Fitting a nanobody to an acidic helical surface

How do you bind a surface where carboxylates sit right beside hydrocarbon? Covering nonpolar groups pays, but every charge buried with them loses water and needs a new partner. That is the problem posed by our target, a cytosolic protein from Bacillus.

The target sequence: MSVLQKIQGFFSTHAETSDRHPVDELKSRYYKATAKQALEAVLDTLEGLDGCTVISVSEERGEVNAEAKKPRKSFVVATVVSVRPFETAVDFNVSTETFLPTDFGSSRGMVSTFYKELDRKLTKAKPNN

The starting nanobody: QVQLQESGGGLVQAGGSLRLSCTASGRTSSIRKMGWFRQAPGKDREFVAAIRWKSGYTDNAGSVKGRFTISRDNAKNTVYLQMNSLKPEDTAVYYCAAAERGAFFDNEEAPYWGQGTQVTVSS

Modelled complex:
């Protein structure tokens, strides 16, 4: 986890999660759930967010696209991928619509909020197994 | 408080169709998901279909996929279950359910249930 990478993430207009993300808060999270259960929890999370509208859902691709209007207009893509029969990874890609070179951490804050809500709805899988 | 009223059950021949309705009343603005469960004599209650209120996303049990369609009318606070190509094994009491959080079985709250409507499919 590089200090430079943390600074760059704060001064960007998007946040994307991944397994090896240098910022712990943006590492992919795994849940003890089927892909369908995880997709349901993602939909519940996004639908519960004020100003957020789900645009499309692809169960086949494990993908949900949404638009959030608060605090700024943002585009959210959530993906669910089953890695074992009862273990599913959930990832987010959030992009804030702005002509500025930064969104002041807004996209990263939204990812953190989404994962906090998912953790309430699902049981996290242990990272080491 | 949410109250659910089912209607549309009855006797139908195999291969026929029925449409169930469930109307919610009371504090309905908090409902996030509605759906249908069924219970045949001597069996556990099983999931049939659900629809999310805002997005309209639907989920059907595998045993009824392609035959049953759930839909909603938000203005009437009503969900429908269109049941086509009915089989004798679809005979059951059908219960409407509503969830305020988005899962029917949440750690913090149970779903609301209707009283049920009988569907009987004769051969």
């Amino acid at each position: 986890m590089s200090v430079l990478q943390k600074i760059q993430g704060f001064f960007s207009t998007h946040a994307e999660t991944s397994d090896r993300h240098p910022v712990d808060e943006l590492k992919s999270r795994y849940y003890k759930a089927t892909a369908k259960q995880a997709l349901e929890a993602v939909l519940d999370t996004l639908e519960g967010l004020d100003g957020c509208t789900v645009i499309s859902v692809s169960e086949e691709r494990g993908e949900v696209n949404a638009e959030a209007k608060k605090p700024r207009k943002s585009f959210v893509v959530a993906t669910v991928v089953s890695v074992r029969p009862f273990e599913t990874a959930v990832d987010f890609n959030v992009s804030t619509e702005t002509f500025l070179p930064t969104d002041f951490g807004s996209s990263r804050g939204m990812v953190s909020t989404f994962y906090k809500e998912l953790d309430r709805k699902l049981t996290k899988a242990k990272p080491n197994n | 408080q949410v109250q659910l009223q089912e209607s549309g059950g009855g006797l139908v021949q195999a291969g026929g169709s029925l449409r169930l309705s469930c109307t919610a009343s009371g504090r309905t603005s908090s409902i996030r998901k509605m759906g249908w469960f069924r219970q045949a004599p001597g069996k556990d209650r099983e999931f049939v279909a659900a629809i999310r209120w805002k997005s309209g996303y639907t989920d059907n049990a595998g045993s009824v996929k392609g035959r049953f369609t759930i839909s909603r009318d938000n203005a009437k606070n009503t969900v429908y279950l269109q049941m086509n190509s009915l089989k004798p094994e679809d005979t059951a009491v059908y219960y409407c359910a509503a969830a305020e959080r988005g899962a029917f079985f949440d750690n913090e709250e149970a779903p609301y249930w209707g009283q049920g409507t009988q569907v009987t499919v004769s051969s």

Numbering runs sequentially along each chain, with no antibody scheme. All structures and effects on binding here come from computation, not experiment.

The target presents Glu40, Asp44 and Glu47 along a helical face, with Leu43 among them and Val54 and Val57 on a nearby strand. In the starting model, the binder's CDR2 does much of the work: Arg52 pairs with those acids, Tyr57 lies against Leu43 and Val57, and Asp59 meets target Lys36. Each candidate changes the binder and is compared with the template, the best design so far.

We begin with R101F, F104Y and N107E, where the predicted verdict on binding is neutral. Arg101 sits near the like-charged target Arg120, whereas phenylalanine rests against target Glu47 and Gly48. Positions 104 and 107 make no lasting contact either way. Binder Arg52 loses its packing on Asp44, so gains and losses may cancel. The template stays.

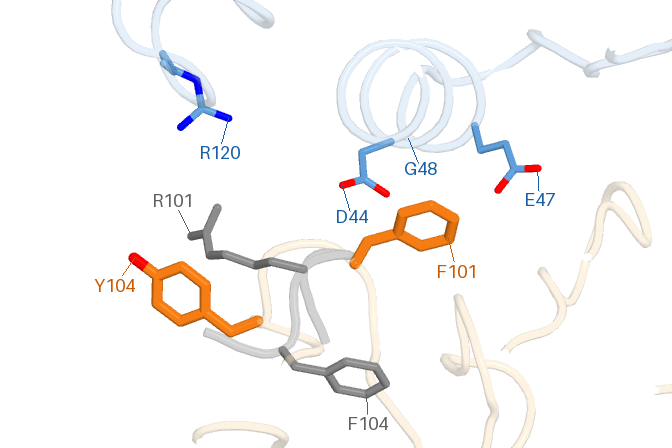
R101F and F104Y near target Asp44, Glu47, Gly48 and Arg120, with old side chains gray, new ones orange and target residues blue. Each close-up shows one of several predicted models, with close polar atoms joined by dashes; only those that persist from model to model count as bonds in the text.

With R52Y, Y57D and R101N, predicted binding goes down. The model cannot place this candidate reliably, so we reason from the template. The changes remove Arg52's salt bridges and swap Tyr57's ring for a carboxylate beside an acidic surface. Either could outweigh relief of the repulsion at 101.

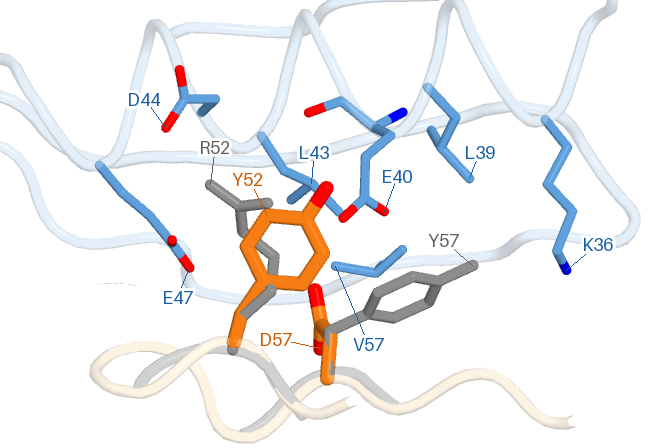
R52Y and Y57D, overlaid on the template's pose, with target Glu40, Leu43, Asp44, Glu47 and Val57.

Given R32K, K54H and R101W, the binder is predicted to bind worse, and its placement is again uncertain. In the template, CDR1's Arg32 pairs with target Asp44, and Lys54 hydrogen-bonds to the backbone of target Glu47. The replacements may not reproduce that geometry, but we cannot single one out.

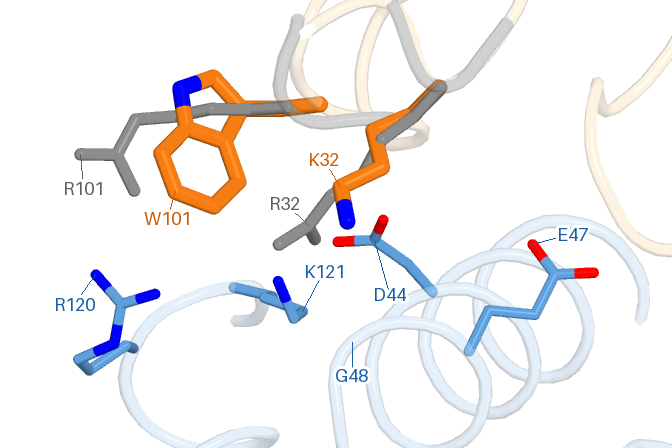
R101W and R32K, overlaid on the template's pose, with target Asp44, Glu47, Arg120 and Lys121.

For R52Y with S55T, the expected effect on affinity is detrimental. No dependable complex emerges. Tyrosine cannot supply arginine's charge, and threonine's extra methyl may crowd the spot where Ser55 hydrogen-bonds to target Glu47.

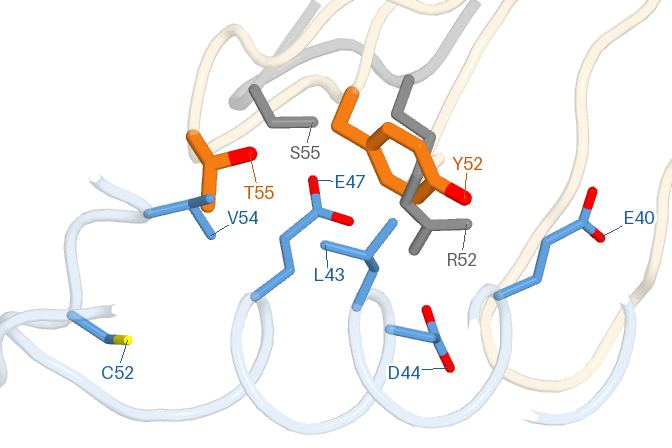
R52Y and S55T with target Glu40, Leu43, Asp44, Glu47 and Val54.

Looking at Y57F alone, the computed verdict is unfavorable. The ring that covers target Leu43 and Val57 remains, but the hydroxyl that bonds to target Glu59 is gone, and the docking becomes uncertain. Apparently this position needs a polar tip too.

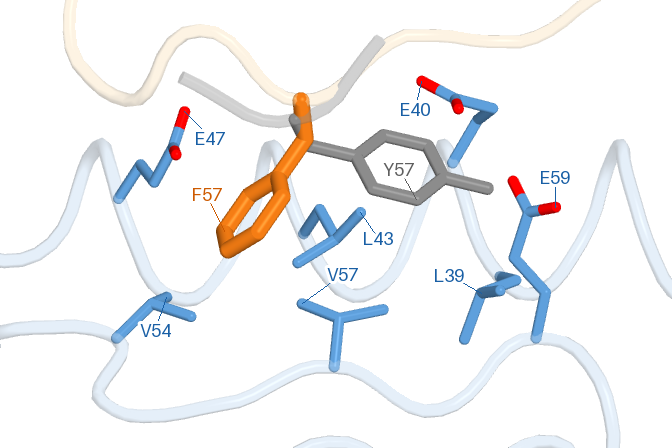
Y57F with target Leu43, Val57 and Glu59.

Under K33L and R101H, modelled binding goes up. Leucine gives up Lys33's salt bridge to target Glu40 and finds no stable partner. Histidine only grazes target Asp44, and the repulsion with Arg120 disappears. Meanwhile, CDR3's Ala103 settles on target Glu40 and Phe105 on Gln37, and Arg32 adds a hydrogen bond to Asp44's backbone. A better-seated CDR3 may be the reason, though neither change earns separate credit. This becomes the template.

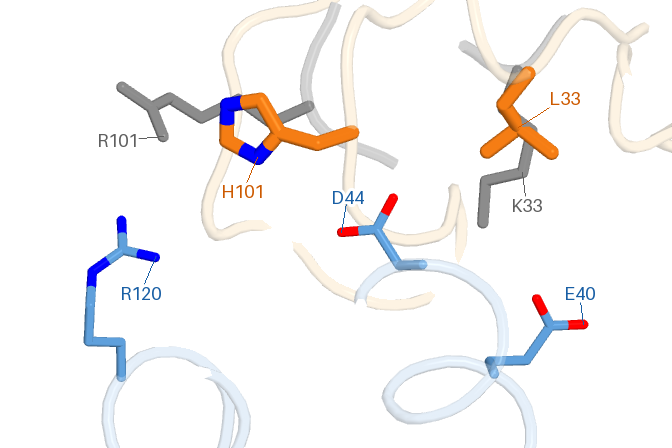
R101H and K33L with target Glu40, Asp44 and Arg120.

If the binder now receives Y57H, H101W and E108Q, it is expected to bind far worse. With no trustworthy structure, suspicion falls on Tyr57, whose contacts with target Leu39, Glu40, Leu43, Val57 and Glu59 would be hard for a smaller histidine to match. Tryptophan may also crowd position 101, while Glu108 has no regular contact to lose.

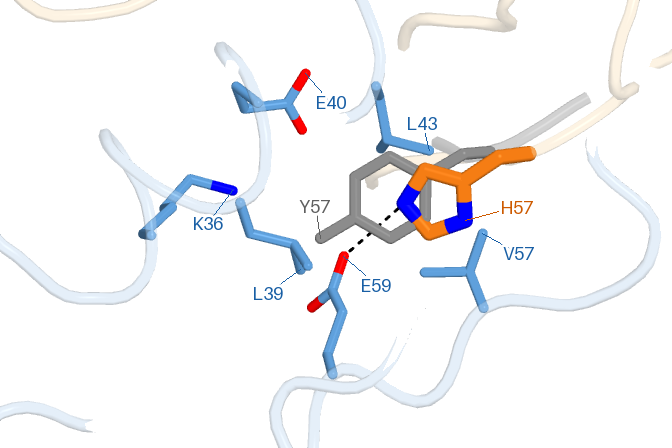
Y57H with target Leu39, Glu40, Leu43, Val57 and Glu59.

The predicted effect of D59Y on affinity is strongly detrimental, and the binding mode is left unresolved. Binder Asp59 lies near the like-charged target Glu40, but it also forms a salt bridge with Lys36. Losing that pairing, or adding bulk, seems to cost more than removing the repulsion saves.

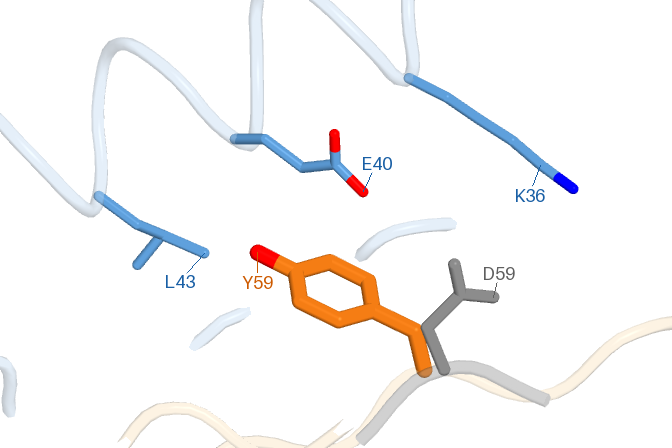
D59Y with target Lys36, Glu40 and Leu43.

For S55R, the modelled verdict is very unfavorable. A cation sounds attractive near acids, yet the model finds no convincing fit. Ser55 bonds to target Glu47 through both backbone and side chain while nestling against Val54, and arginine is probably too large for that niche.

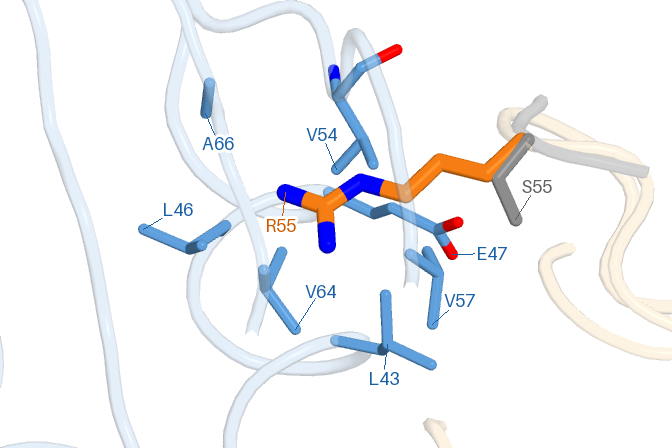
S55R, overlaid on the template's pose, with target Leu43, Glu47, Val54 and Val57.

With R32T, S55K and F105Q, computed binding drops sharply, leaving no reliable arrangement to inspect. The candidate loses Arg32's pairing with target Asp44 and the ring of Phe105, which lies across Lys36, Gln37 and Glu40. It also puts another long cation at 55. Any of these could contribute.

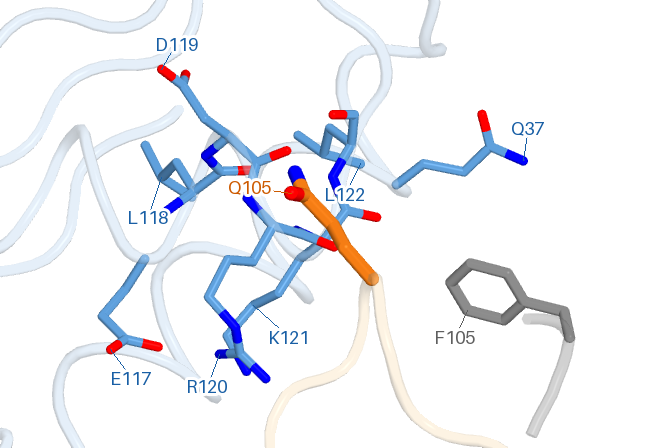
F105Q, overlaid on the template's pose, with target Gln37, Arg120, Lys121 and Leu122.

Give the binder G102M and it is predicted to bind much worse. Gly102 brings CDR3's backbone close enough to hydrogen-bond with target Asp44. The candidate's position is uncertain, but a side chain here plausibly obstructs that approach or disfavors the loop's shape.

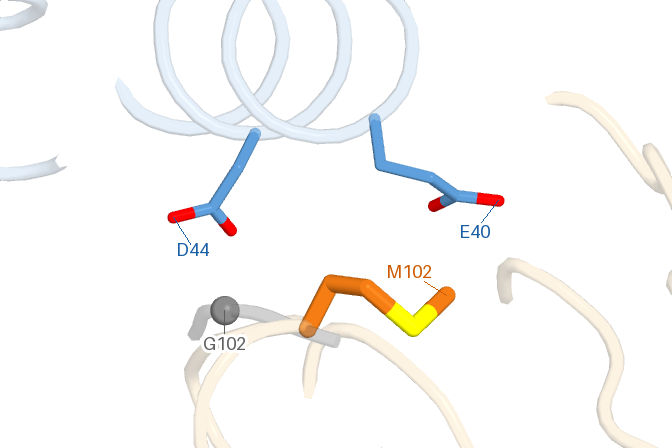
G102M, overlaid on the template's pose, with target Glu40 and Asp44.

For G102P with A103S, the expected effect on affinity is severely detrimental, again without a well-defined complex. Proline restricts the backbone and lacks glycine's amide hydrogen, while serine makes Ala103's contact with target Glu40 more polar. Both candidates that replace Gly102 hint that the loop needs glycine's compactness or freedom.

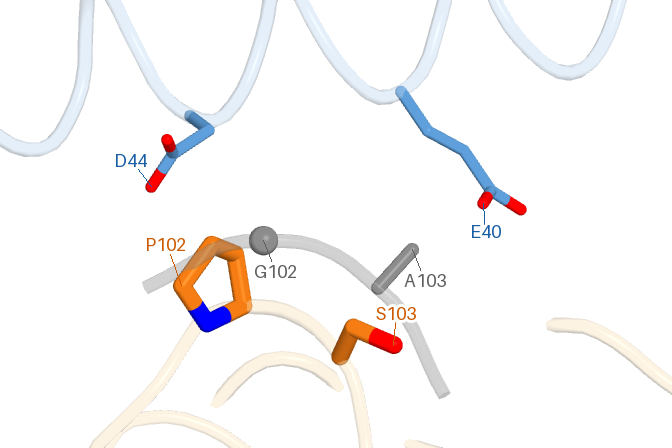
G102P and A103S with target Glu40 and Asp44.

Looking at A103P, the predicted verdict is favorable. Where alanine touches target Glu40, proline fits against Ala41, Asp44 and Lys121, and binder Phe104 comes to rest on Gln37 and Glu40. Gly102's hydrogen bond and Phe105's contact with Gln37 are lost, so neither is indispensable. Proline may brace the loop in a shape that packs better. We carry it forward.

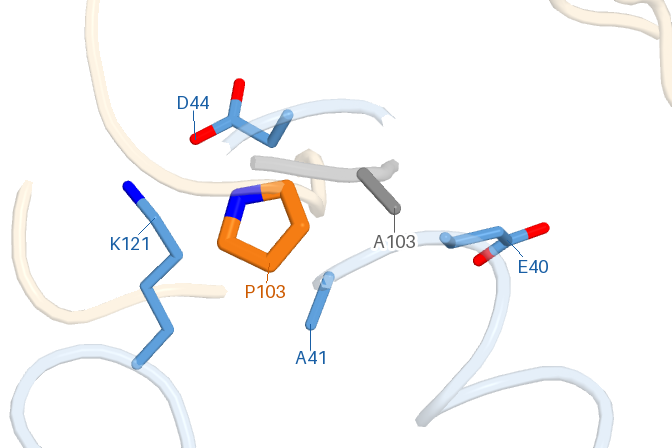
A103P with target Glu40, Ala41, Asp44 and Lys121.

With L33A, A110F and P111D, modelled binding stays about the same. None of these positions holds a contact before or after. Binder Phe104 picks up target Leu122 while Pro103 lets go of Lys121, possibly an even trade. The template is unchanged.

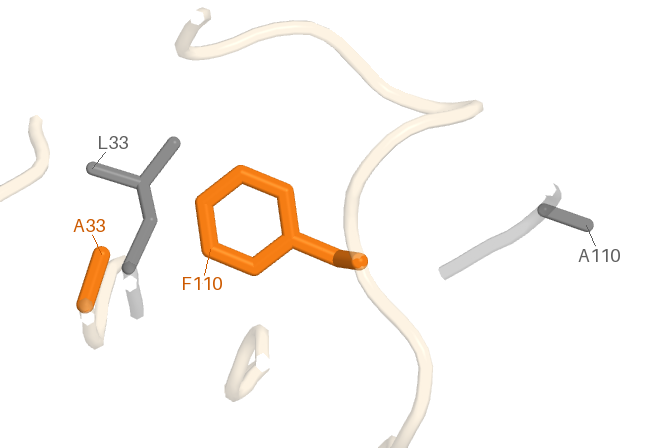
L33A and A110F, with no target residue close enough to draw.

Given R32I, L33K and A110F, the binder is expected to bind far better. Isoleucine only brushes target Asp44, surrendering Arg32's bonds to it but also ending a repulsion with target Lys121. Neither Lys33 nor Phe110 engages the target consistently. Binder Tyr57 shifts its hydrogen bond from Glu59 to Glu40, and Pro103 withdraws from Ala41 and Lys121. These contacts do not explain so large a gain. All three changes enter the template.

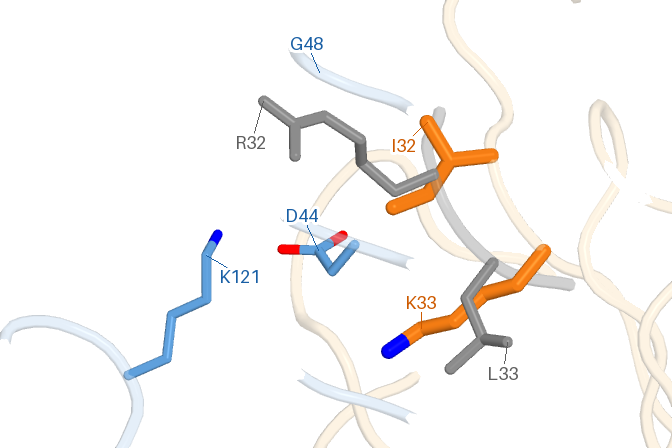
R32I and L33K with target Asp44, Gly48 and Lys121.

The computed effect of I31L with I32R on affinity is strongly detrimental. Arginine recovers its salt bridge and backbone hydrogen bond to target Asp44, while position 31 stays out of contact. Perhaps desolvating arginine costs more than those bonds return, or leucine disturbs CDR1. A restored salt bridge evidently guarantees nothing.

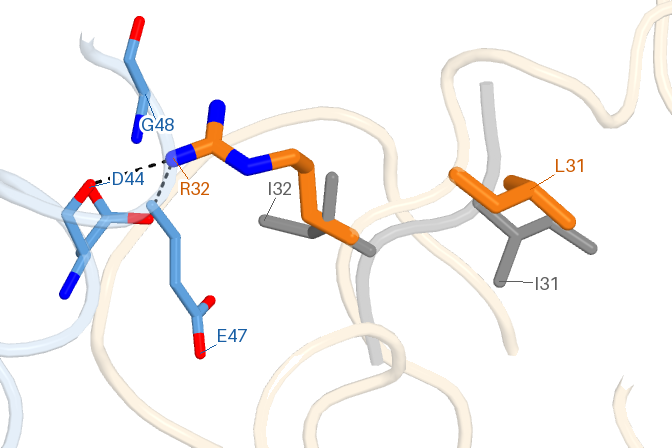
I32R and I31L with target Asp44, Glu47 and Gly48.

For R52K, the predicted verdict is very unfavorable. Lysine keeps the charge and packs against target Glu40 and Leu43, but Arg52's salt bridges to Asp44 and Glu47 vanish, as does Tyr57's bond to Glu40. Arginine's reach and broad guanidinium group seem necessary to span these acids.

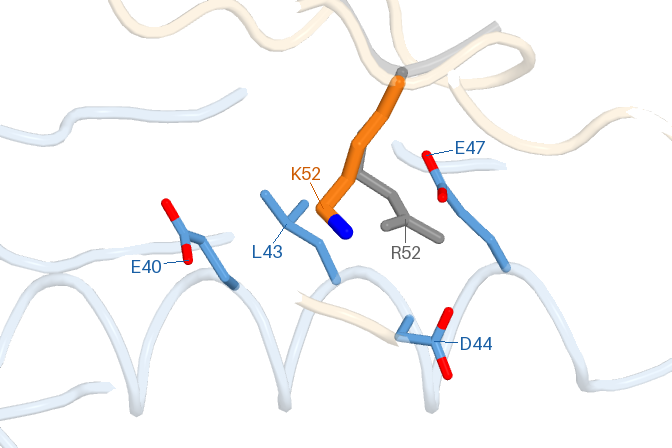
R52K with target Glu40, Leu43, Asp44 and Glu47.

The best design therefore carries R32I, R101H, A103P and A110F, with Lys33 restored. It has a confidently modelled interface and is predicted to bind far better than the start.

Its sequence: QVQLQESGGGLVQAGGSLRLSCTASGRTSSIIKMGWFRQAPGKDREFVAAIRWKSGYTDNAGSVKGRFTISRDNAKNTVYLQMNSLKPEDTAVYYCAAAEHGPFFDNEEFPYWGQGTQVTVSS

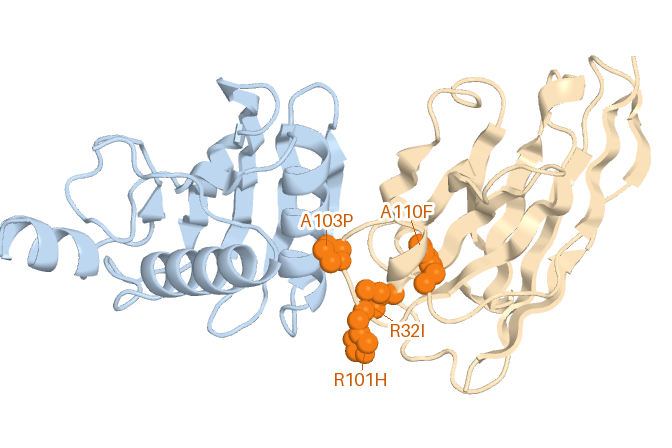
The final complex, with the target pale blue, the binder pale orange and side chains that differ from the start as orange spheres.

So what does this target want? The predictions favor an interface carried by CDR2. That means arginine at 52 to bridge target Asp44 and Glu47, and a small serine at 55 to bond to Glu47, whose backbone Lys54 also holds. Tyrosine at 57 covers target Leu39, Leu43 and Val57 while offering its hydroxyl to an acid, and aspartate at 59 pairs with target Lys36.

In CDR3, they favor glycine at 102, proline at 103 against target Asp44, and Phe104 over Gln37 and Glu40. Isoleucine at 32 and histidine at 101 replace arginines that sat near target cations, though neither is tested alone. The models argue against bulk at 55 or 102, against losing the charge at 59, and against even the conservative swaps R52K and Y57F. Positive charge appears useful on this acidic face only where its shape and position fit.